# Mutants of a minibinder designed against steroid delta-isomerase

The starting design was an 86-residue helical minibinder that lay with its first two helices against a bacterial steroid delta-isomerase. All structures and changes in binding described here were predicted by computation, and none was measured.

Target sequence: MPSHEDKVRVVETYIAAFAKGDPEAVVALFAEDATVEDPVGSPAHHGRDAIRAFYVASMATGAKLTLEGPVRTTADYAAFAFSVSLNYGGEKRVDVIDTFRFDEAGKVIEMRAYFGPDNMQGF

Starting binder sequence: SKAAERMKSFLTIKYRLIAKFATDEAVEQLLEFAIWAVKQVKSRKVAEKALEVLEEVKEELRKRGNEEMVKKAEEAEEEIRKIMEQ

Predicted complex (target, then binder):
Amino acid sequence: MPSHEDKVRVVETYIAAFAKGDPEAVVALFAEDATVEDPVGSPAHHGRDAIRAFYVASMATGAKLTLEGPVRTTADYAAFAFSVSLNYGGEKRVDVIDTFRFDEAGKVIEMRAYFGPDNMQGF
Amino acid sequence: SKAAERMKSFLTIKYRLIAKFATDEAVEQLLEFAIWAVKQVKSRKVAEKALEVLEEVKEELRKRGNEEMVKKAEEAEEEIRKIMEQ
Repeated sequence: MPSHEDKVRVVETYIAAFAKGDPEAVVALFAEDATVEDPVGSPAHHGRDAIRAFYVASMATGAKLTLEGPVRTTADYAAFAFSVSLNYGGEKRVDVIDTFRFDEAGKVIEMRAYFGPDNMQGF
Repeated sequence: SKAAERMKSFLTIKYRLIAKFATDEAVEQLLEFAIWAVKQVKSRKVAEKALEVLEEVKEELRKRGNEEMVKKAEEAEEEIRKIMEQ
């Protein structure tokens, strides 16, 4: 299992990848058979091909992520609040909580993103 | 409502981005998202926007000769109409 510091580093890498517009940096964080449920309640994206497609599209918005407080961790989870900002026909913001579940190798095996319409501004 | 307007705007953004990256995975994600958006807000405005978006997606898919994904888009449209009949 990754340490607290290892899990925080994964979160920081994830956020930094959006600043760079680098979807491969995000994909590299995931296990080969990982899932992304974004937002929670929608069908999950399974495996690296679907995850890559999701983050390529997400980054094409020009979205930037800002961490909003400390990363919380358990033995195998990280949970963190962040905001998404983008300018697409005006400034837009989404307030999100993500959870990551880690496998024993320290790869993200499950990502879930919590937000809905009430967390969106400028849309 | 504000939720409906926000969801319409988000759906529009997702469509424009998917058209740029047009893999089968990206198209499937848009179809699934459109159905979810209609379920989440359950507004005629969101449903009408979703159907408009899917018609534009079908036009692009036909230009590319992607008949399999056109069929999936038609199935998503039917699902959206069934949701709105409830």

Binder helix 1 ran from target P117, M120 and F123 past Y88 to A60 and T61. Helix 2 met the target around P39, P43, H45 and F54. Each mutant was compared with the baseline, the best design up to that point. All mutations are in the binder.

## 1. Q29L

Binder Q29, in helix 2, lay against target H45 and F54 and hydrogen-bonded to the backbone of A50. Q29L was predicted to make the binder bind worse and was discarded. The mutant could not be placed reliably. Leucine is similar in size but has no polar group, so the lost hydrogen bond probably mattered.

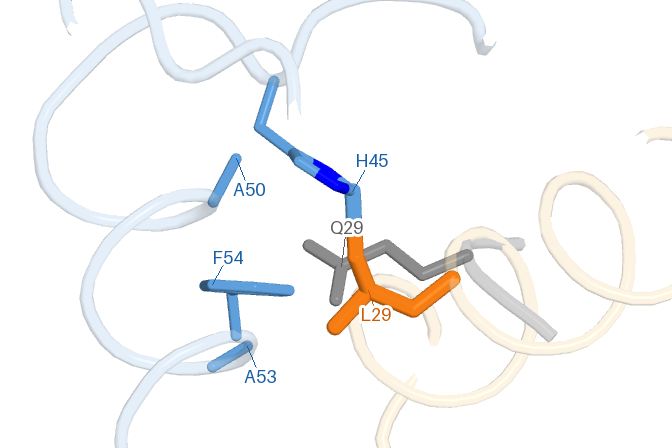
Q29L beside target H45, A50 and F54, with the old side chain gray, the new one orange and target residues blue. Each close-up shows one of several predicted models, with close polar atoms joined by dashes; some don't hold up in repeat predictions, and the text doesn't count them.

## 2. Q40L

Binder Q40, in helix 2, only grazed target P117. The Q40L variant brought neither gain nor loss in predicted binding and was not kept. Leucine settled against P117 and binder W36 gained a hydrogen bond to the target G41 backbone, but binder F10 lost contact with target F123, perhaps offsetting these gains.

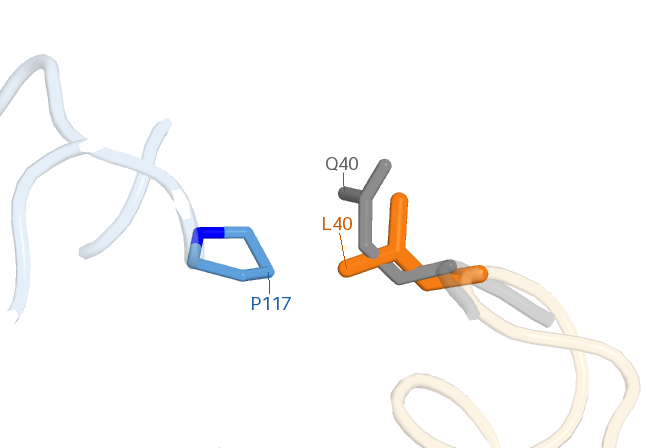
Q40L near target P117.

## 3. I13H+F21Y+E25R

Binder I13, in helix 1, touched target Y88, K92 and F123. The loop residue F21 touched target V56 and A60, and E25, in helix 2, sat near the like-charged target D49. Against the baseline, the computed outcome was negative, and the mutant was dropped. Its placement was uncertain. Any relief of charge repulsion may have been outweighed by more polar side chains at the other two sites.

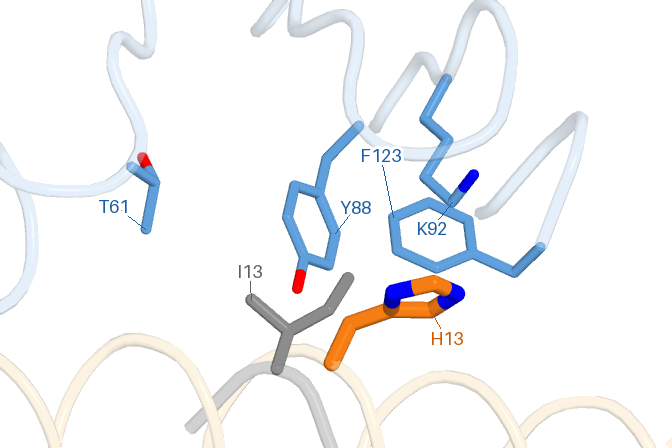
I13H among target T61, Y88, K92 and F123.

## 4. A3L+A26Q+W36H

Binder A3 touched target P117, A26 brushed target A53, and W36 rested on target P39 and S42. Predicted binding moved sharply downward, and the mutant was discarded. No dependable pose emerged. Histidine offers less nonpolar surface than tryptophan, and the enlarged alanine sites may have been crowded, but these effects were not separated.

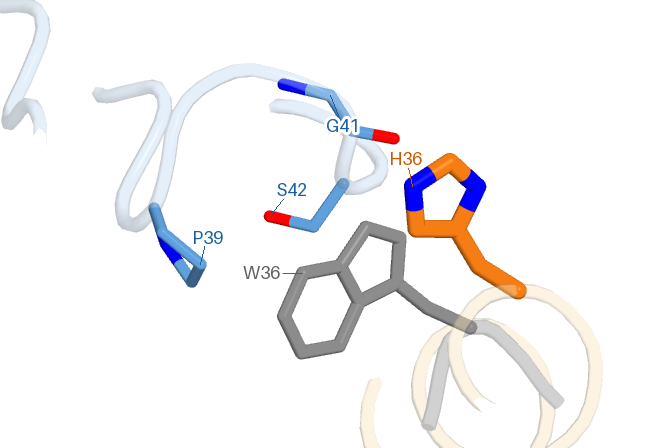
W36H beside target P39, G41 and S42.

## 5. S9L

Binder S9, in helix 1, touched target F123. S9L seemed to leave predicted affinity intact, and the baseline stood. Leucine additionally reached target Y88 and K92, and binder F33 met target P39, while binder I13 lost K92. The larger side chain may partly have taken over its neighbor's role.

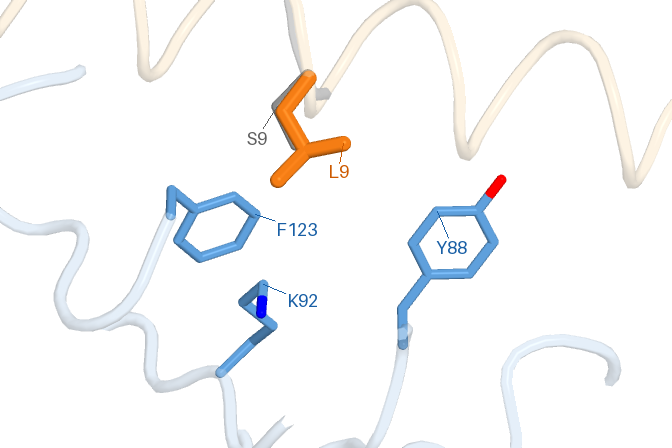
S9L beside target Y88, K92 and F123.

## 6. F10Y+Q29D

Binder F10, in helix 1, sat against target F115, M120 and F123, while Q29 held its hydrogen bond to target A50. Predicted affinity turned out far lower, and the pair was rejected. The binding geometry was unresolved. A hydroxyl may be unwelcome in that nonpolar patch, and aspartate is shorter than glutamine and lacks its hydrogen-bond donor.

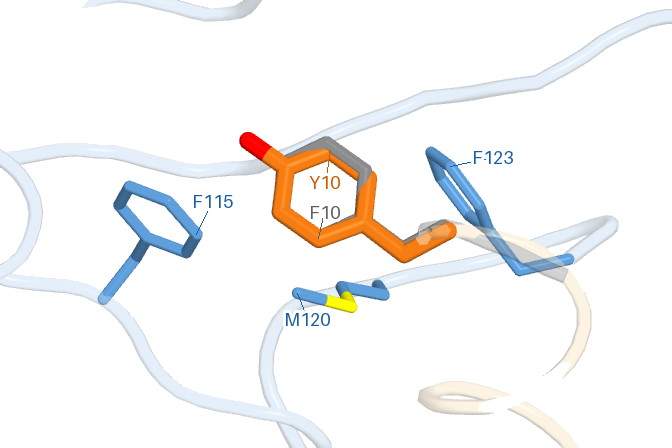
F10Y against target F115, M120 and F123.

## 7. I13Q

Binder I13 presented a branched hydrocarbon to target Y88, K92 and F123. I13Q made the binder bind worse in the prediction and was set aside. Without a trustworthy pose, the reason is an inference: a polar amide probably suited this largely nonpolar surface poorly.

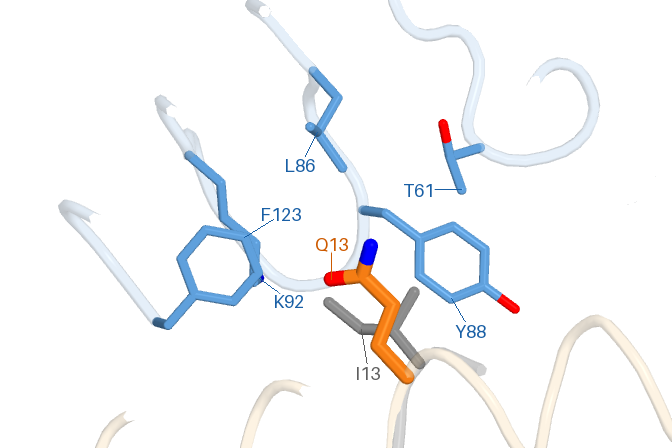
I13Q among target T61, L86, Y88, K92 and F123.

## 8. R16W+Q29A+Q40V

Binder R16, in helix 1, leaned on target Y88, Q29 engaged target H45, A50 and F54, and Q40 skimmed target P117. The variant was predicted to bind much worse and was dropped. It could not be positioned with confidence. Alanine cannot form the side-chain hydrogen bond of Q29, although the bulky tryptophan or the valine could also have contributed.

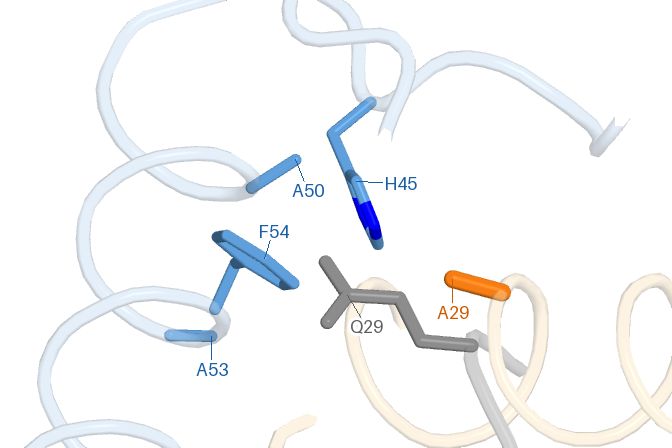
Q29A beside target H45, A50, A53 and F54.

## 9. I13K+F21L+W36F

Binder I13 contacted target Y88, K92 and F123, F21 covered target V56 and A60, and W36 met target P39 and S42. The computed effect on binding was negative, so the baseline stayed. The pose was again uncertain. Lysine would bring a positive charge near target K92, and the other mutations reduced contact surface, leaving several possible causes.

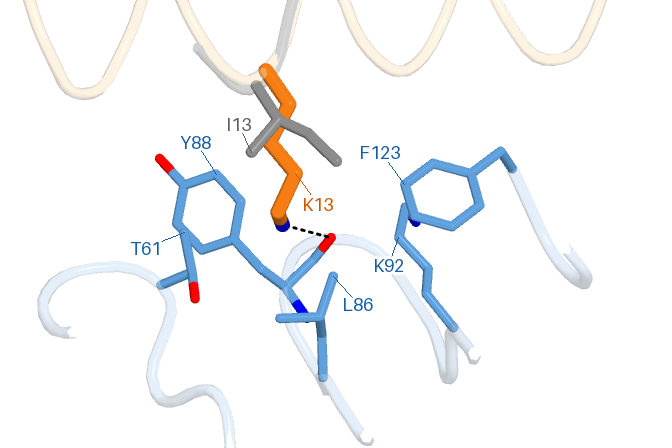
I13K among target L86, Y88, K92 and F123.

## 10. F10L

The ring of binder F10 touched target F115, M120 and F123. With F10L, predicted binding moved in neither direction, and the mutation was not retained. Leucine kept M120 and F123 but lost F115, suggesting that this site did not require an aromatic ring.

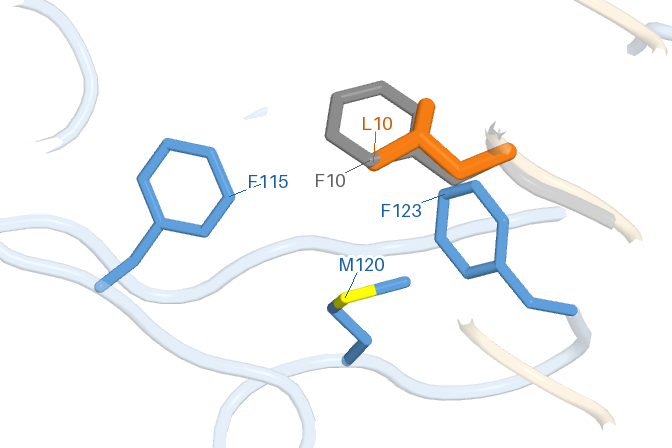
F10L against target F115, M120 and F123.

## 11. F21Y+F33E

Binder F21 lay on target V56 and A60, and F33, in helix 2, was at the edge of target P39. The pair seemed to diminish predicted affinity and was discarded. No reliable complex was obtained. Replacing F33 with a charged residue may have disturbed local packing, but the tyrosine could not be excluded as a cause.

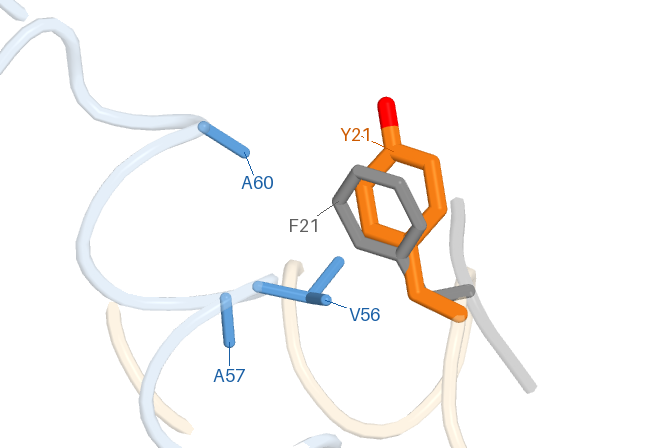
F21Y near target V56, A57 and A60.

## 12. V41Y

Binder V41, in helix 2, made only marginal contact with target P117. Predicted affinity following V41Y turned out higher, and this mutant became the baseline. Tyrosine rested against P117, and aromatic rings often pair well with proline, which may explain the gain. Binder W36 also gained contact with target P43 and a hydrogen bond to the G41 backbone. Binder R6 picked up packing against P117 but lost its hydrogen bond to target M120, and binder M7 lost P117.

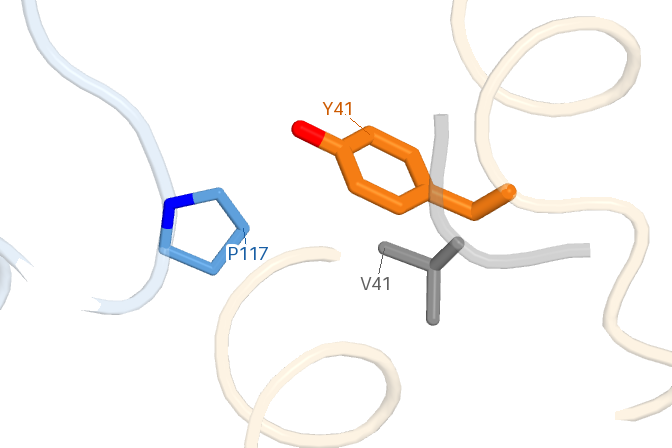
V41Y beside target P117.

## 13. R16F+Q29E

Binder R16 touched target Y88, and Q29 hydrogen-bonded to the target A50 backbone beside H45 and F54. These mutations made predicted binding much worse and were not kept. Phenylalanine still met Y88. Glutamate touched H45 and A50 and hydrogen-bonded to H45, but lost F54 and the backbone bond. Its inability to donate that bond is a plausible cause, though R16F may have shared responsibility.

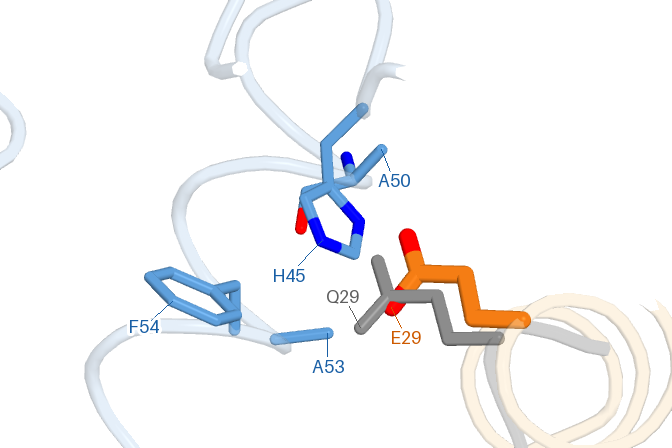
Q29E beside target H45, A50 and F54.

## 14. F10M+I13L

Binder F10 contacted target F115, M120 and F123, and I13 contacted target Y88, K92 and F123. The variant showed no computed gain or loss, and the baseline was unchanged. Methionine kept M120 and F123, leucine touched target T61 and Y88, and binder R6 regained its hydrogen bond to M120. Both sites apparently tolerated other nonpolar shapes.

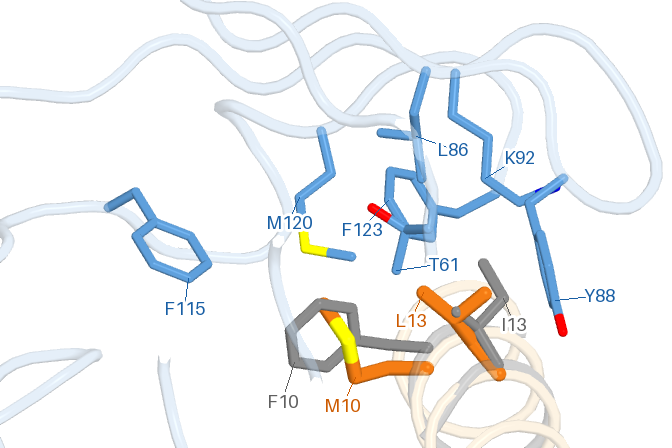
F10M+I13L among target T61, Y88, F115, M120 and F123.

## 15. A3P+F10K+R16I

Along binder helix 1, A3 met target P117, F10 met target F115, M120 and F123, and R16 met target Y88. The computed outcome was strongly negative, and the mutant was rejected. Proline and isoleucine kept their partners, whereas lysine only brushed F115 and M120. A charge in this nonpolar patch was the likeliest cause, although it was not tested alone.

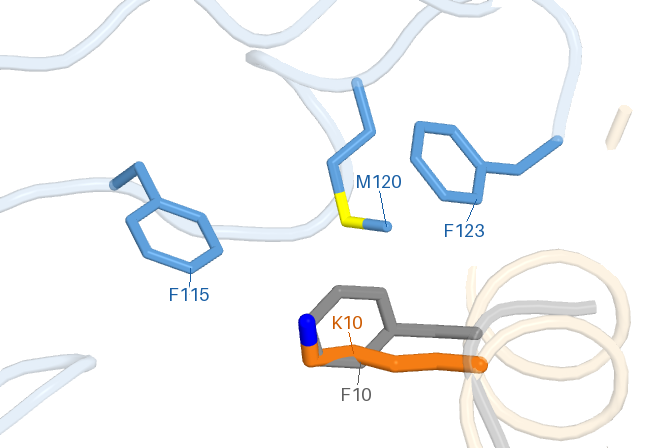
F10K near target F115, M120 and F123.

## 16. I13V+L17G

Binder I13 touched target Y88, K92 and F123, and L17, one helical turn along, touched target A60 and T61. Predicted binding moved sharply upward, and the pair entered the baseline. Valine contacted target T61, L86 and K92, while glycine only skimmed A57, A60 and T61. Binder T12 gained target Y88, and binder F21 lost A60. Smaller side chains may have let helix 1 seat more closely, but neither mutation can be credited alone.

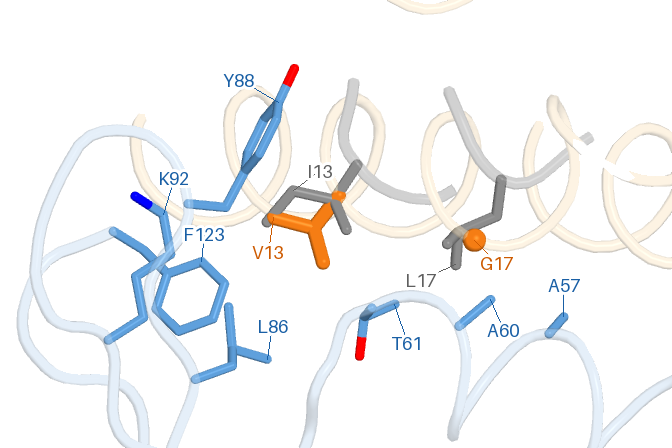
I13V+L17G beside target A60, T61, L86, Y88 and K92.

## 17. K8A+R16A+F21E

Binder K8 had no consistent target partner, R16 now both touched and hydrogen-bonded to target Y88, and F21 touched target V56. The combination seemed to enhance predicted affinity and became the baseline. A16 still touched Y88, while A8 and E21 made no lasting target contact. The contacts did not explain the gain, since interactions were only lost.

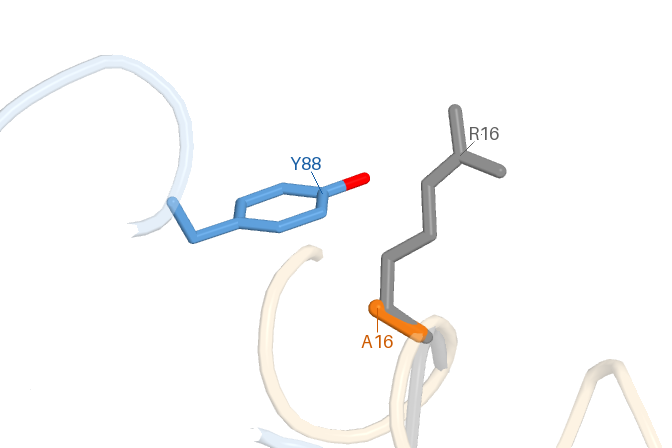
R16A beside target Y88.

## 18. I83V

Binder I83, in helix 4, had no regular contact with the target. Predicted affinity after I83V was essentially unchanged, and the mutation was not adopted. Valine likewise had no partner, as expected for a conservative change outside the interface.

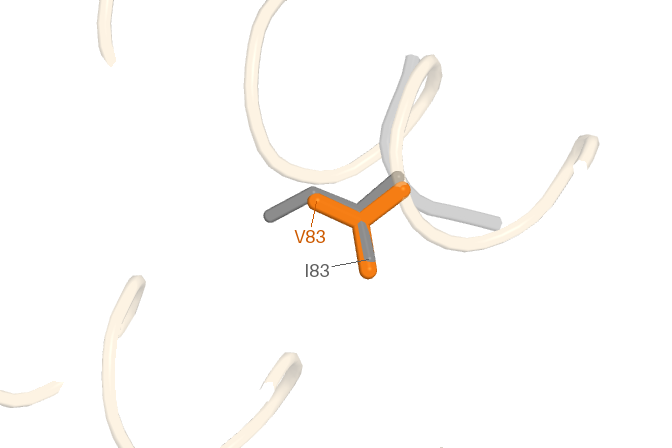
I83V, with no target residue close enough to be drawn.

## 19. F10M+E85S

Binder F10 lay against target F115, M120 and F123, while E85, in helix 4, had no stable target contact. The mutant was predicted to bind no differently, so the baseline stood. Methionine preserved those contacts and serine added none, consistent with a flexible nonpolar chain standing in for the ring.

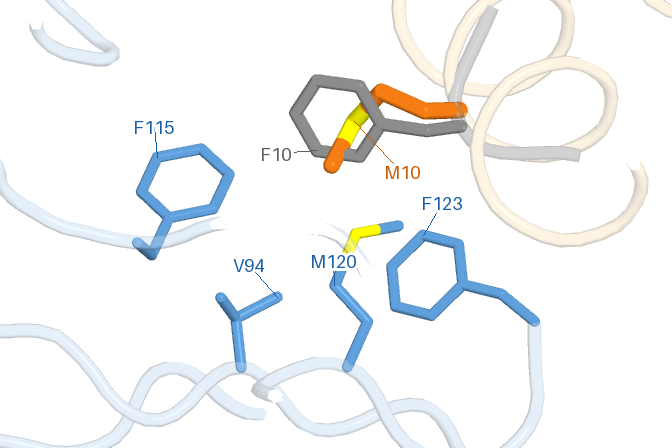
F10M among target V94, F115, M120 and F123.

## The final design and what the predictions favor

The best design was mutant 17, which carried K8A+I13V+R16A+L17G+F21E+V41Y. It was predicted to bind far better than the start, with a confidently modelled interface.

Final binder sequence: SKAAERMASFLTVKYAGIAKEATDEAVEQLLEFAIWAVKQYKSRKVAEKALEVLEEVKEELRKRGNEEMVKKAEEAEEEIRKIMEQ

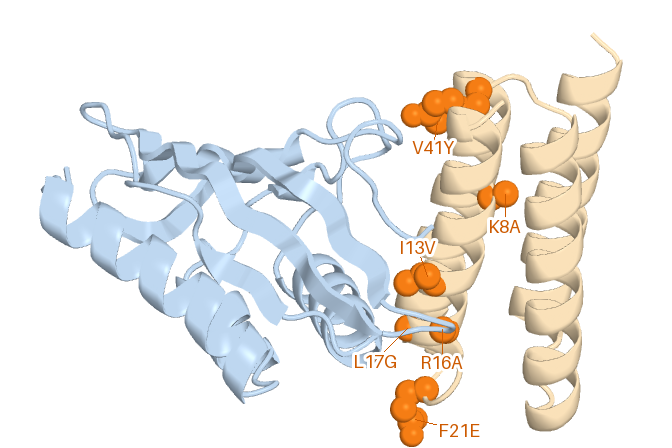
The final complex, with the target pale blue, the binder pale orange and side chains that differ from the start as orange spheres.

On binder helix 1, the predictions favor a nonpolar residue at position 10, facing target F115, M120 and F123, with phenylalanine, leucine and methionine performing similarly. Position 13 also favors a nonpolar side chain near target T61, L86, Y88 and K92, and did best as valine paired with glycine at 17. Alanine sufficed at position 16, and the final design did without an aromatic ring at 21. Binder R6 supported this face with a hydrogen bond to the target P117 backbone.

On helix 2, they favor glutamine at 29 for its hydrogen bond to the target A50 backbone, tyrosine at 41 against target P117, and tryptophan at 36 over target P39 to P43, although W36 was only replaced in combinations. They argue against replacing Q29, against polar or charged residues at 10 and 13, and, on the weaker evidence of combined mutations, against bulky hydrophobic residues at 16.